The target was a DUF6950 family protein from an unclassified Pseudovibrio.

Target sequence: MEDKLGKFLSTQVSVEFEWGQSDCLQFLGLWDRFSTGRERTQYLAGICSTEQEALDYLASAGGELALLTKLFGAKHNGEAQRGDIGLIPTPKGLLGGIYTGRLWVSRFPGRGLSYVKTKADHIWRL

Starting binder sequence: MSKEKRKEFKKVLKEQKEEGEELNDDLGDKYEKAEEILESLMEYFFNGKIKKIKVKVESSNGYSIVLEAERDDNGKASLILFIFPN

Predicted complex (target, then binder):
């Protein structure tokens, strides 16, 4: 059996955080492309280059839930499974993440990857 | 009450260690050292004397980790593992 998520995460841990290229949103989009072949976030690459610009864009899109729903479609109603994406509450705020089967993985500013055990507010199955 | 929350915390620590080891074999030892330090402060964390513990283990080569325990404004505890290159 091929473990796509394990391979993907191995490629991502050494990637530096960069707004517009390798940020929280593009992390999800890169996983989507790697696993399904779709390019749902790539047209947004480079529209932001700072945290403030990213926050402004997010506000103009109507918030995290609205943006992810527009990009990834209807939410999954059920338990998360390995490879799902989600919006997860953390002490650092509401983040987009990928589910490993037991933990949520996110890209976080100034760091590689973060791993947290929490319940997602919203889940999308790719 | 506090005892059950500590047990849940330890379960999360074990899961985080296992995920880190799947990413890179060398992380296990670094994680164990960070975990030991974190556990020595758990009593203070769960009795409320401290709200945040951050343990960073920087590698001379390969990957580094930060293990971060934090209590939010509602008193909810969380544990975050950060893995990053040097």
């Amino acid at each position: 059996m091929e473990d796509k998520l394990g391979k993907f995460l191995s490629t991502q841990v050494s990637v530096e955080f960069e707004w517009g290229q390798s940020d929280c949103l593009q992390f999800l989009g890169l996983w989507d492309r790697f696993s399904t072949g779709r390019e749902r976030t790539q047209y947004l690459a480079g529209i932001c280059s700072t945290e403030q610009e990213a926050l402004d864009y997010l506000a103009s899109a109507g918030g995290e839930l609205a943006l992810l729903t527009k990009l990834f479609g209807a939410k999954h109603n059920g338990e998360a499974q390995r490879g799902d994406i989600g919006l997860i509450p953390t002490p650092k705020g509401l983040l987009g993440g990928i589910y490993t089967g037991r933990l949520w993985v996110s890209r976080f500013p100034g760091r590689g990857l973060s791993y947290v055990k929490t319940k997602a507010d919203h889940i999308w199955r790719l | 009450m506090s005892k059950e929350k500590r047990k849940e915390f330890k379960k999360v620590l074990k899961e985080q260690k296992e995920e880190g080891e799947e990413l890179n074999d060398d992380l296990g030892d670094k994680y164990e050292k960070a975990e030991e330090i974190l556990e020595s402060l758990m009593e203070y964390f769960f009795n409320g004397k401290i709200k945040k513990i951050k343990v960073k283990v920087e590698s001379s080569n390969g990957y580094s980790i930060v293990l971060e325990a934090e209590r939010d404004d509602n008193g909810k505890a969380s544990l975050i593992l950060f893995i990053f290159p040097n």

Nothing was measured at the bench: every structure was predicted, and each effect was judged from the computed interface.

## Design 1: F82H

Swapping F82H into the binder's third strand left the modelled interface about the same. F82 had rested against the target's F108 and S114. Histidine kept both contacts, and its polar ring added a hydrogen bond to S114. Elsewhere, binder I80 shifted from target K92 to F108 and V116, and binder E68 lost its salt bridge to K92, so gains and losses may have cancelled. The starting sequence remained the baseline.

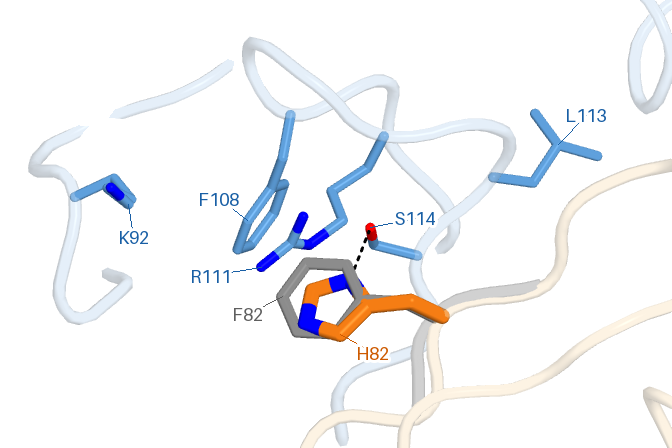
Binder swap F82H, with the old side chain in gray, the new one in orange, and target residues including F108 and S114 in blue. The close-ups each come from a single predicted structure, whose polar contacts are dashed; a bond that most other predictions lack is treated as absent in the text.

## Design 2: Q16M

With Q16M, in the binder's first helix, the modelled interface improved. Glutamine had touched target L103 and hydrogen-bonded to the backbone of target Y115, whereas methionine kept only the L103 contact. A flexible, nonpolar side chain probably suited that leucine well enough to outweigh the lost bond. Q16M was carried forward as the new baseline.

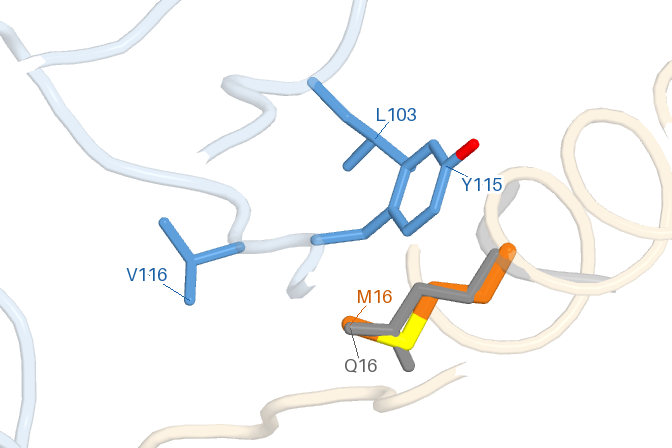
Binder swap Q16M beside target L103, Y115 and V116.

## Design 3: N24D, G28Y, F82Y

This design combined N24D in a loop, G28Y in the second helix and F82Y in the third strand, and the modelled interface deteriorated sharply. The binder sat differently on the target. Y82 kept target S114 but exchanged K92 and F108 for T90, P91 and V116. Binder positions 24 and 28 made no consistent target contact before or after, though they could have affected the fold. No single swap could be blamed, and none was kept.

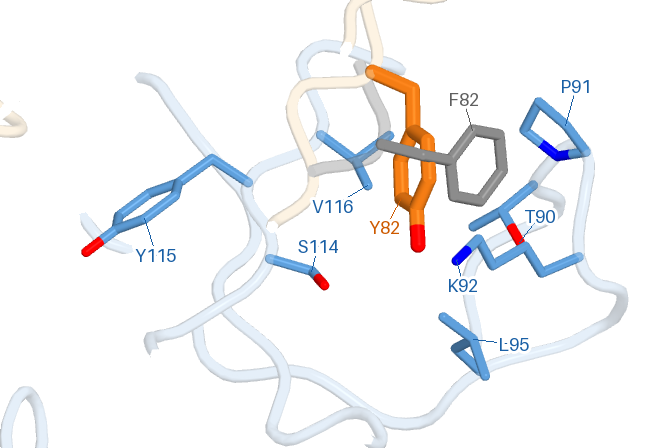
F82Y with the old binder laid onto the new pose, near target T90, P91, S114 and V116.

## Design 4: I83M

The third-strand swap I83M made the modelled interface deteriorate. Isoleucine had lain against target V13 and Y115 while its backbone bonded to that of L113. Methionine preserved the backbone bond and V13 but lost Y115. Binder E22 also lost its salt bridge to target R102, while binder E68 gained one to target R111. A branched side chain may have fitted here better than a long, flexible one. The baseline kept I83.

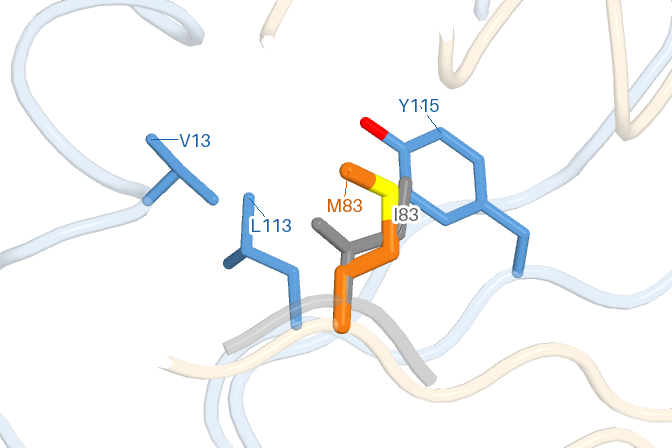
Binder swap I83M among target V13, L113 and Y115.

## Design 5: E19K, Y63R, L79M

After E19K in the first helix, Y63R in the second strand and L79M in the third, the modelled interface deteriorated severely. The binder could no longer be placed reliably, leaving its new contacts unknown. In the baseline, E19 had formed a salt bridge with target R102, Y63 had leaned on target V13, and L79 had only grazed the target. Positive charges facing an arginine and a nonpolar valine were plausible causes, but neither was isolated. All three swaps were dropped.

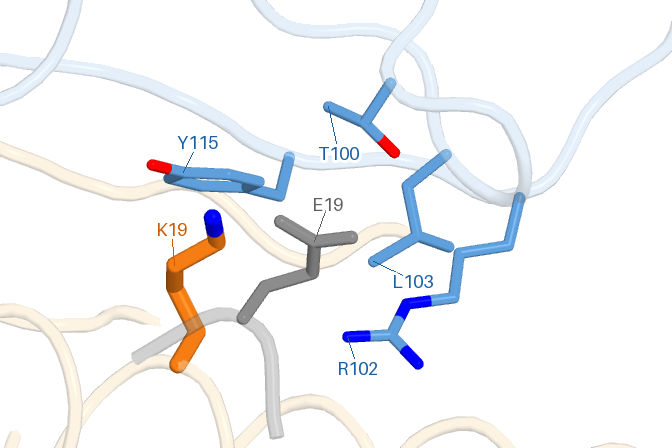
E19K with the variant laid onto the earlier design's pose, beside target T100, R102, L103 and Y115.

## Design 6: S59A, F82H, P85K

S59A in the first strand came with F82H and P85K in the third, and together they improved the modelled interface. Position 59 had no lasting target contact in either form. H82 again met target F108 and hydrogen-bonded to S114. Where P85 had touched target S14, K85 lay against V13 and made a backbone-to-backbone hydrogen bond with it, plausibly because lysine has the backbone NH that proline lacks. Binder E22 also gained a salt bridge to target R82, and binder N86 a hydrogen bond to target R111.

F82H alone had been neutral on the starting sequence, so the added backbone bond was an attractive explanation, though P85K was never tested by itself. All three swaps joined Q16M in the baseline.

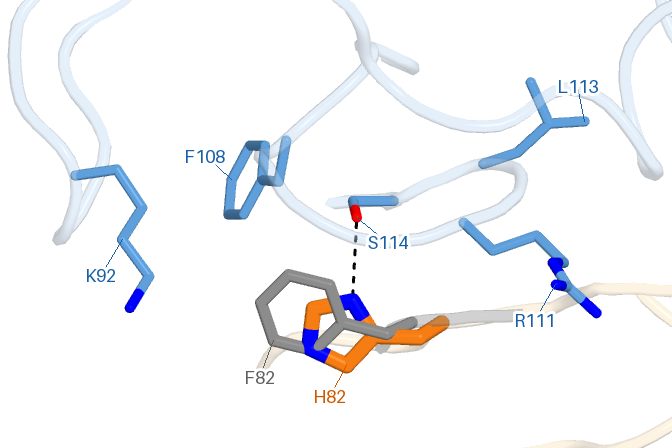
Binder swap F82H near target K92, F108, R111, L113 and S114.

## Design 7: F84R

F84R, near the end of the third strand, had little effect on the modelled interface. Phenylalanine had rested on target R111, while arginine instead formed a salt bridge with target E16. That gain may have been offset around R111, which lost its hydrogen bond to binder N86 and now lay near the like charge of binder K54. The baseline stood.

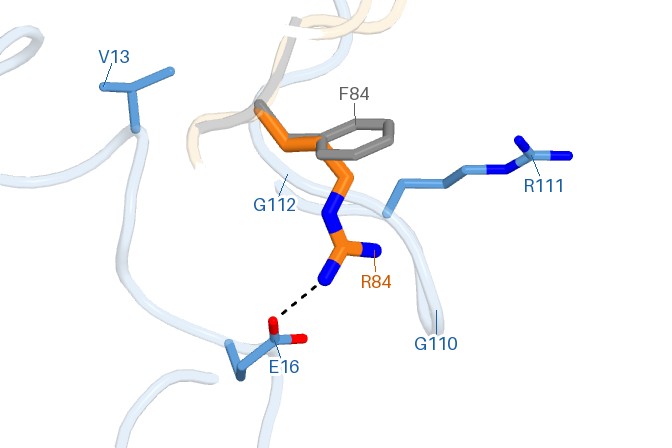
Binder swap F84R with target V13, E16 and R111.

## Design 8: F84Y

With F84Y at the same position, the modelled interface held steady. Tyrosine lay against target R111 as phenylalanine had, and its added hydroxyl found no new partner on the target. The swap was not retained.

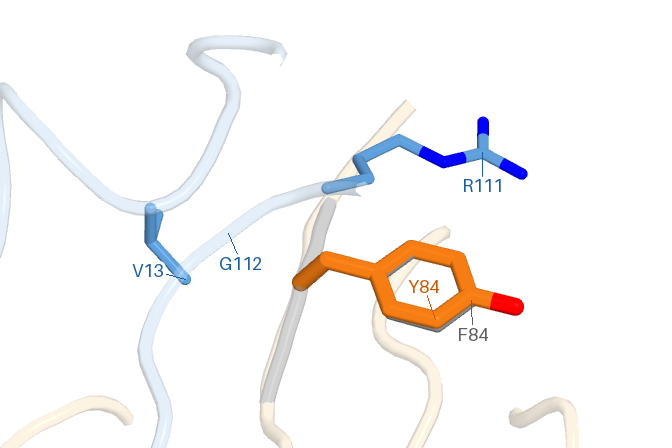
Binder swap F84Y next to target V13, R111 and G112.

## Design 9: E15L

The first-helix swap E15L neither improved nor worsened the modelled interface appreciably. Leucine kept glutamate's contacts with target R102 and L103 but could not form its salt bridge to K117. That charge pair appeared dispensable, at least with a nonpolar side chain in its place. E15 stayed in the baseline.

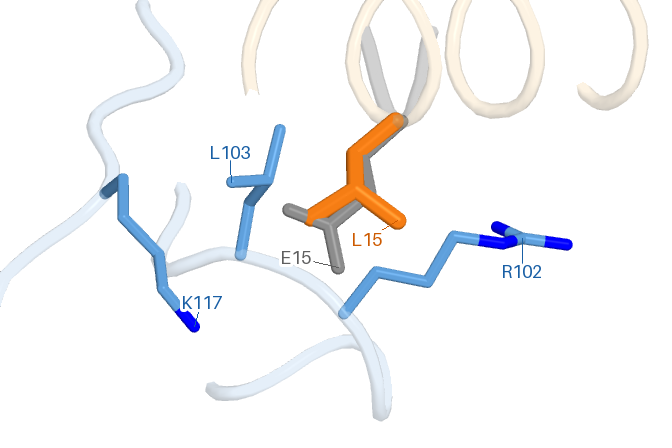
Binder swap E15L facing target R102, L103 and K117.

## Design 10: I80V

Shortening a third-strand side chain with I80V left the modelled interface essentially unchanged. Valine still reached target P91 and F108 but no longer V116, and binder E70 lost touch with P91. The smaller branched residue, also well suited to a strand, seemed to cover enough of this nonpolar patch. The baseline kept I80.

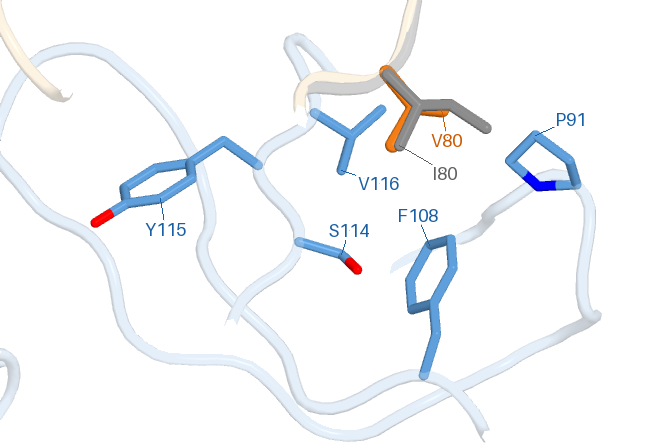
Binder swap I80V near target P91, F108 and V116.

## Design 11: E19Y

When E19Y was made in the first helix, the modelled interface deteriorated. Tyrosine kept the hydrogen bond to target T100 and the contacts with T100, L103 and Y115, but replaced the R102 salt bridge with a hydrogen bond to that residue's backbone. Along the helix, binder E15 came off target L103, binder E18 stopped packing against R102, and binder E22 lost its salt bridge to R102. The bulky ring may have unsettled these neighbours. The swap was discarded.

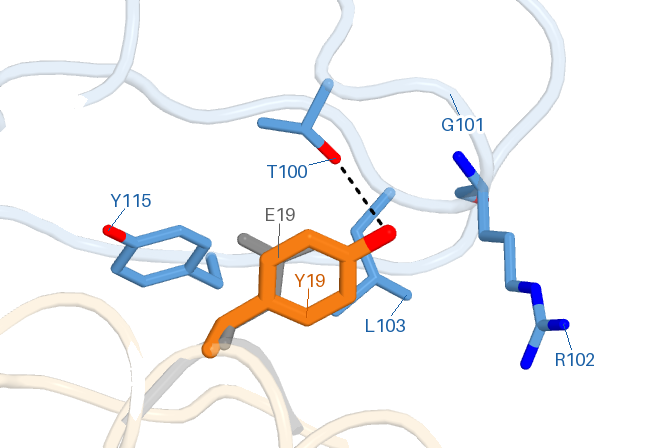
Binder swap E19Y among target T100, R102, L103 and Y115.

## Design 12: E19P

When E19P was made instead, the modelled interface stayed about level with the baseline. Proline touched target L103 and Y115 but gave up both the T100 hydrogen bond and the R102 salt bridge, so losing that bridge was unlikely to explain the tyrosine result alone. Binder E15 and E18 again lost packing, but E22 stayed paired with R102. Compactness may have mattered more than charge here, although the contacts did not explain why a residue that usually strains helices was tolerated. E19 was retained.

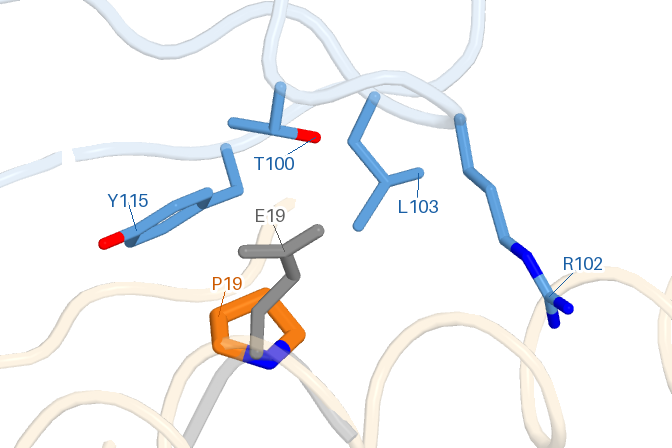
Binder swap E19P among target T100, R102, L103 and Y115.

## Design 13: E15L, Y63K, I83M

Combining E15L in the first helix, Y63K in the second strand and I83M in the third made the modelled interface deteriorate greatly. L15 touched only target R102, and K63 lost tyrosine's contact with target V13. M83 kept the backbone bond to target L113 and this time touched Y115, but binder L81 no longer packed against Y115, and binder E22 lost its bridge to target R82.

Separately, E15L had been neutral and I83M harmful on an earlier baseline. The larger decline suggested a further cost from Y63K or from the combination. None of the swaps was carried forward.

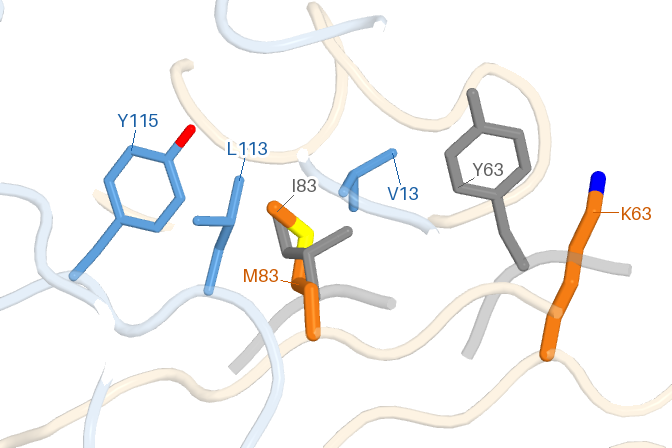
Binder swaps I83M and Y63K with target V13, L113 and Y115.

## Design 14: I83L

I83L produced no clear change in the modelled interface. Leucine reproduced isoleucine's backbone bond to target L113 and its contact with Y115. Set beside the methionine designs, this suggested a preference for a branched nonpolar side chain, with the exact branch point mattering little. The baseline was unchanged.

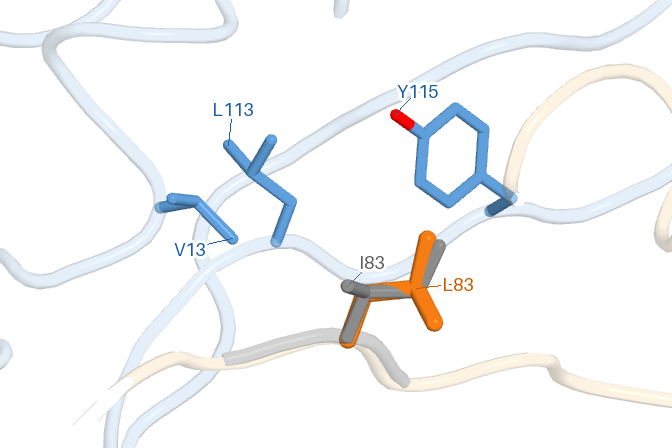
Binder swap I83L among target V13, L113 and Y115.

## Design 15: F84L

After F84L, the modelled interface was much as before. Leucine took over phenylalanine's contact with target R111. Since arginine and tyrosine had also been tolerated, this strand position seemed to need neither an aromatic ring nor a particular charge. F84 remained.

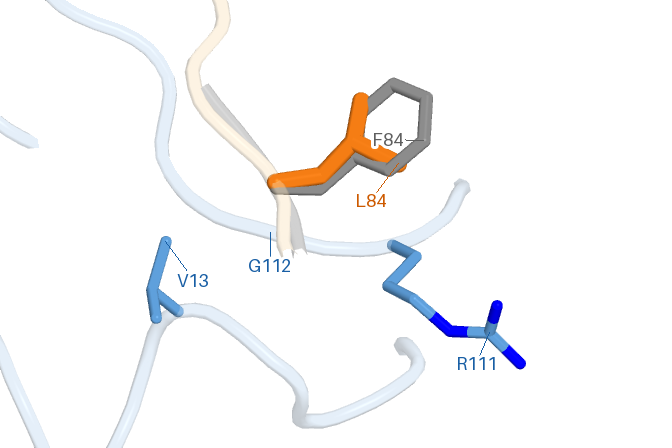
Binder swap F84L next to target V13, R111 and G112.

## Design 16: H82N

The third-strand swap H82N gave a modelled interface comparable to the baseline's. Asparagine lost the ring's contact with target F108, kept the hydrogen bond to S114, and added bonds to the backbone of target R111 and L113. Binder K85 also gained a backbone hydrogen bond to target S14. The polar contacts may have made up for the lost packing. H82 was kept.

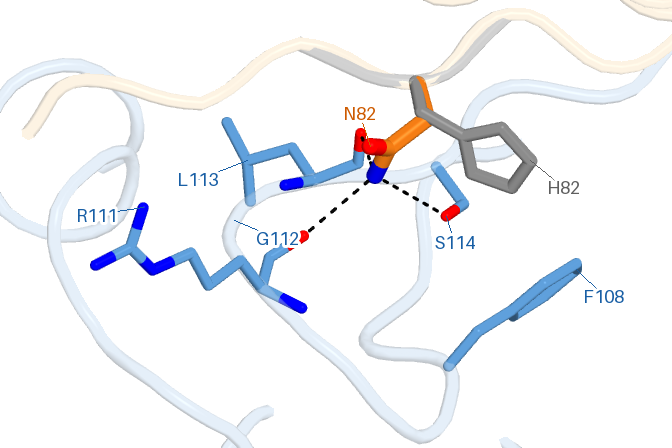
Binder swap H82N near target F108, R111, L113 and S114.

## Design 17: N86E

N86E, at the binder's C-terminus, made no real difference to the modelled interface. Asparagine's hydrogen bond to target R111 became a salt bridge. A charge pair at a chain end, likely mobile and exposed to water, may have offered little more than the neutral bond. The swap was not adopted.

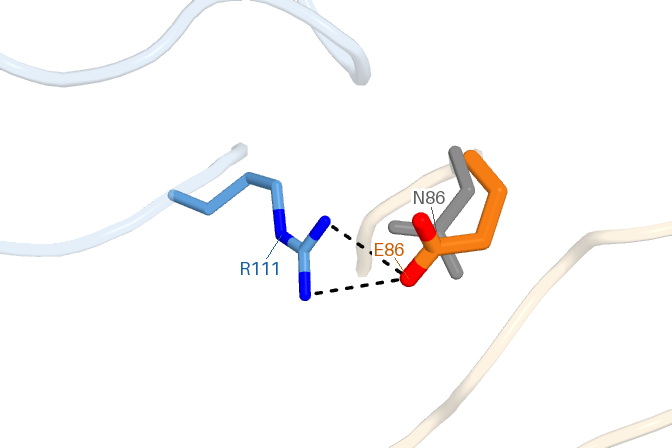
Binder swap N86E beside target R111.

## The resulting binder

The best design overall was design 6, carrying Q16M, S59A, F82H and P85K. Its modelled interface was greatly improved over the start and was predicted with confidence.

Final binder sequence: MSKEKRKEFKKVLKEMKEEGEELNDDLGDKYEKAEEILESLMEYFFNGKIKKIKVKVEASNGYSIVLEAERDDNGKASLILHIFKN

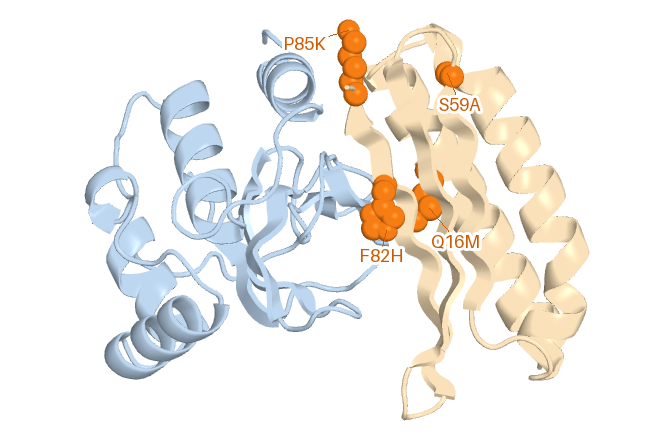
The whole final complex, with the target in pale blue, the binder in pale orange, and side chains that differ from the start as orange spheres.

## What the predictions favored

The predictions favored a binder strand paired with the target through its backbone: binder L81 with target Y115, I83 with target L113, and K85 with target V13. That last bond appeared when proline was replaced, as part of a combined change. Along this strand, branched nonpolar residues suited position 80 (isoleucine or valine, against target P91 and F108) and position 83 (isoleucine or leucine, against Y115). Position 82 accepted a ring against F108 or a hydrogen-bonding group toward target S114, and histidine supplied both. Positions 84 and 86 tolerated every swap tried.

On the binder's first helix, methionine was favored over glutamine at 16, against target L103, while L23 covered target L9, V13, L113 and Y115. The helix's glutamates faced target R82, R102 and K117. The salt bridges from binder E15 and E19 could each be spared, whereas losing one from E22 repeatedly accompanied deterioration, although E22 itself was never swapped.

The predictions argued against methionine at binder position 83 and a bulky ring at 19. Less certainly, because these came only in combinations, they disfavored a positive charge at 19, a positive charge replacing binder Y63 beside target V13, and the joint change N24D, G28Y and F82Y.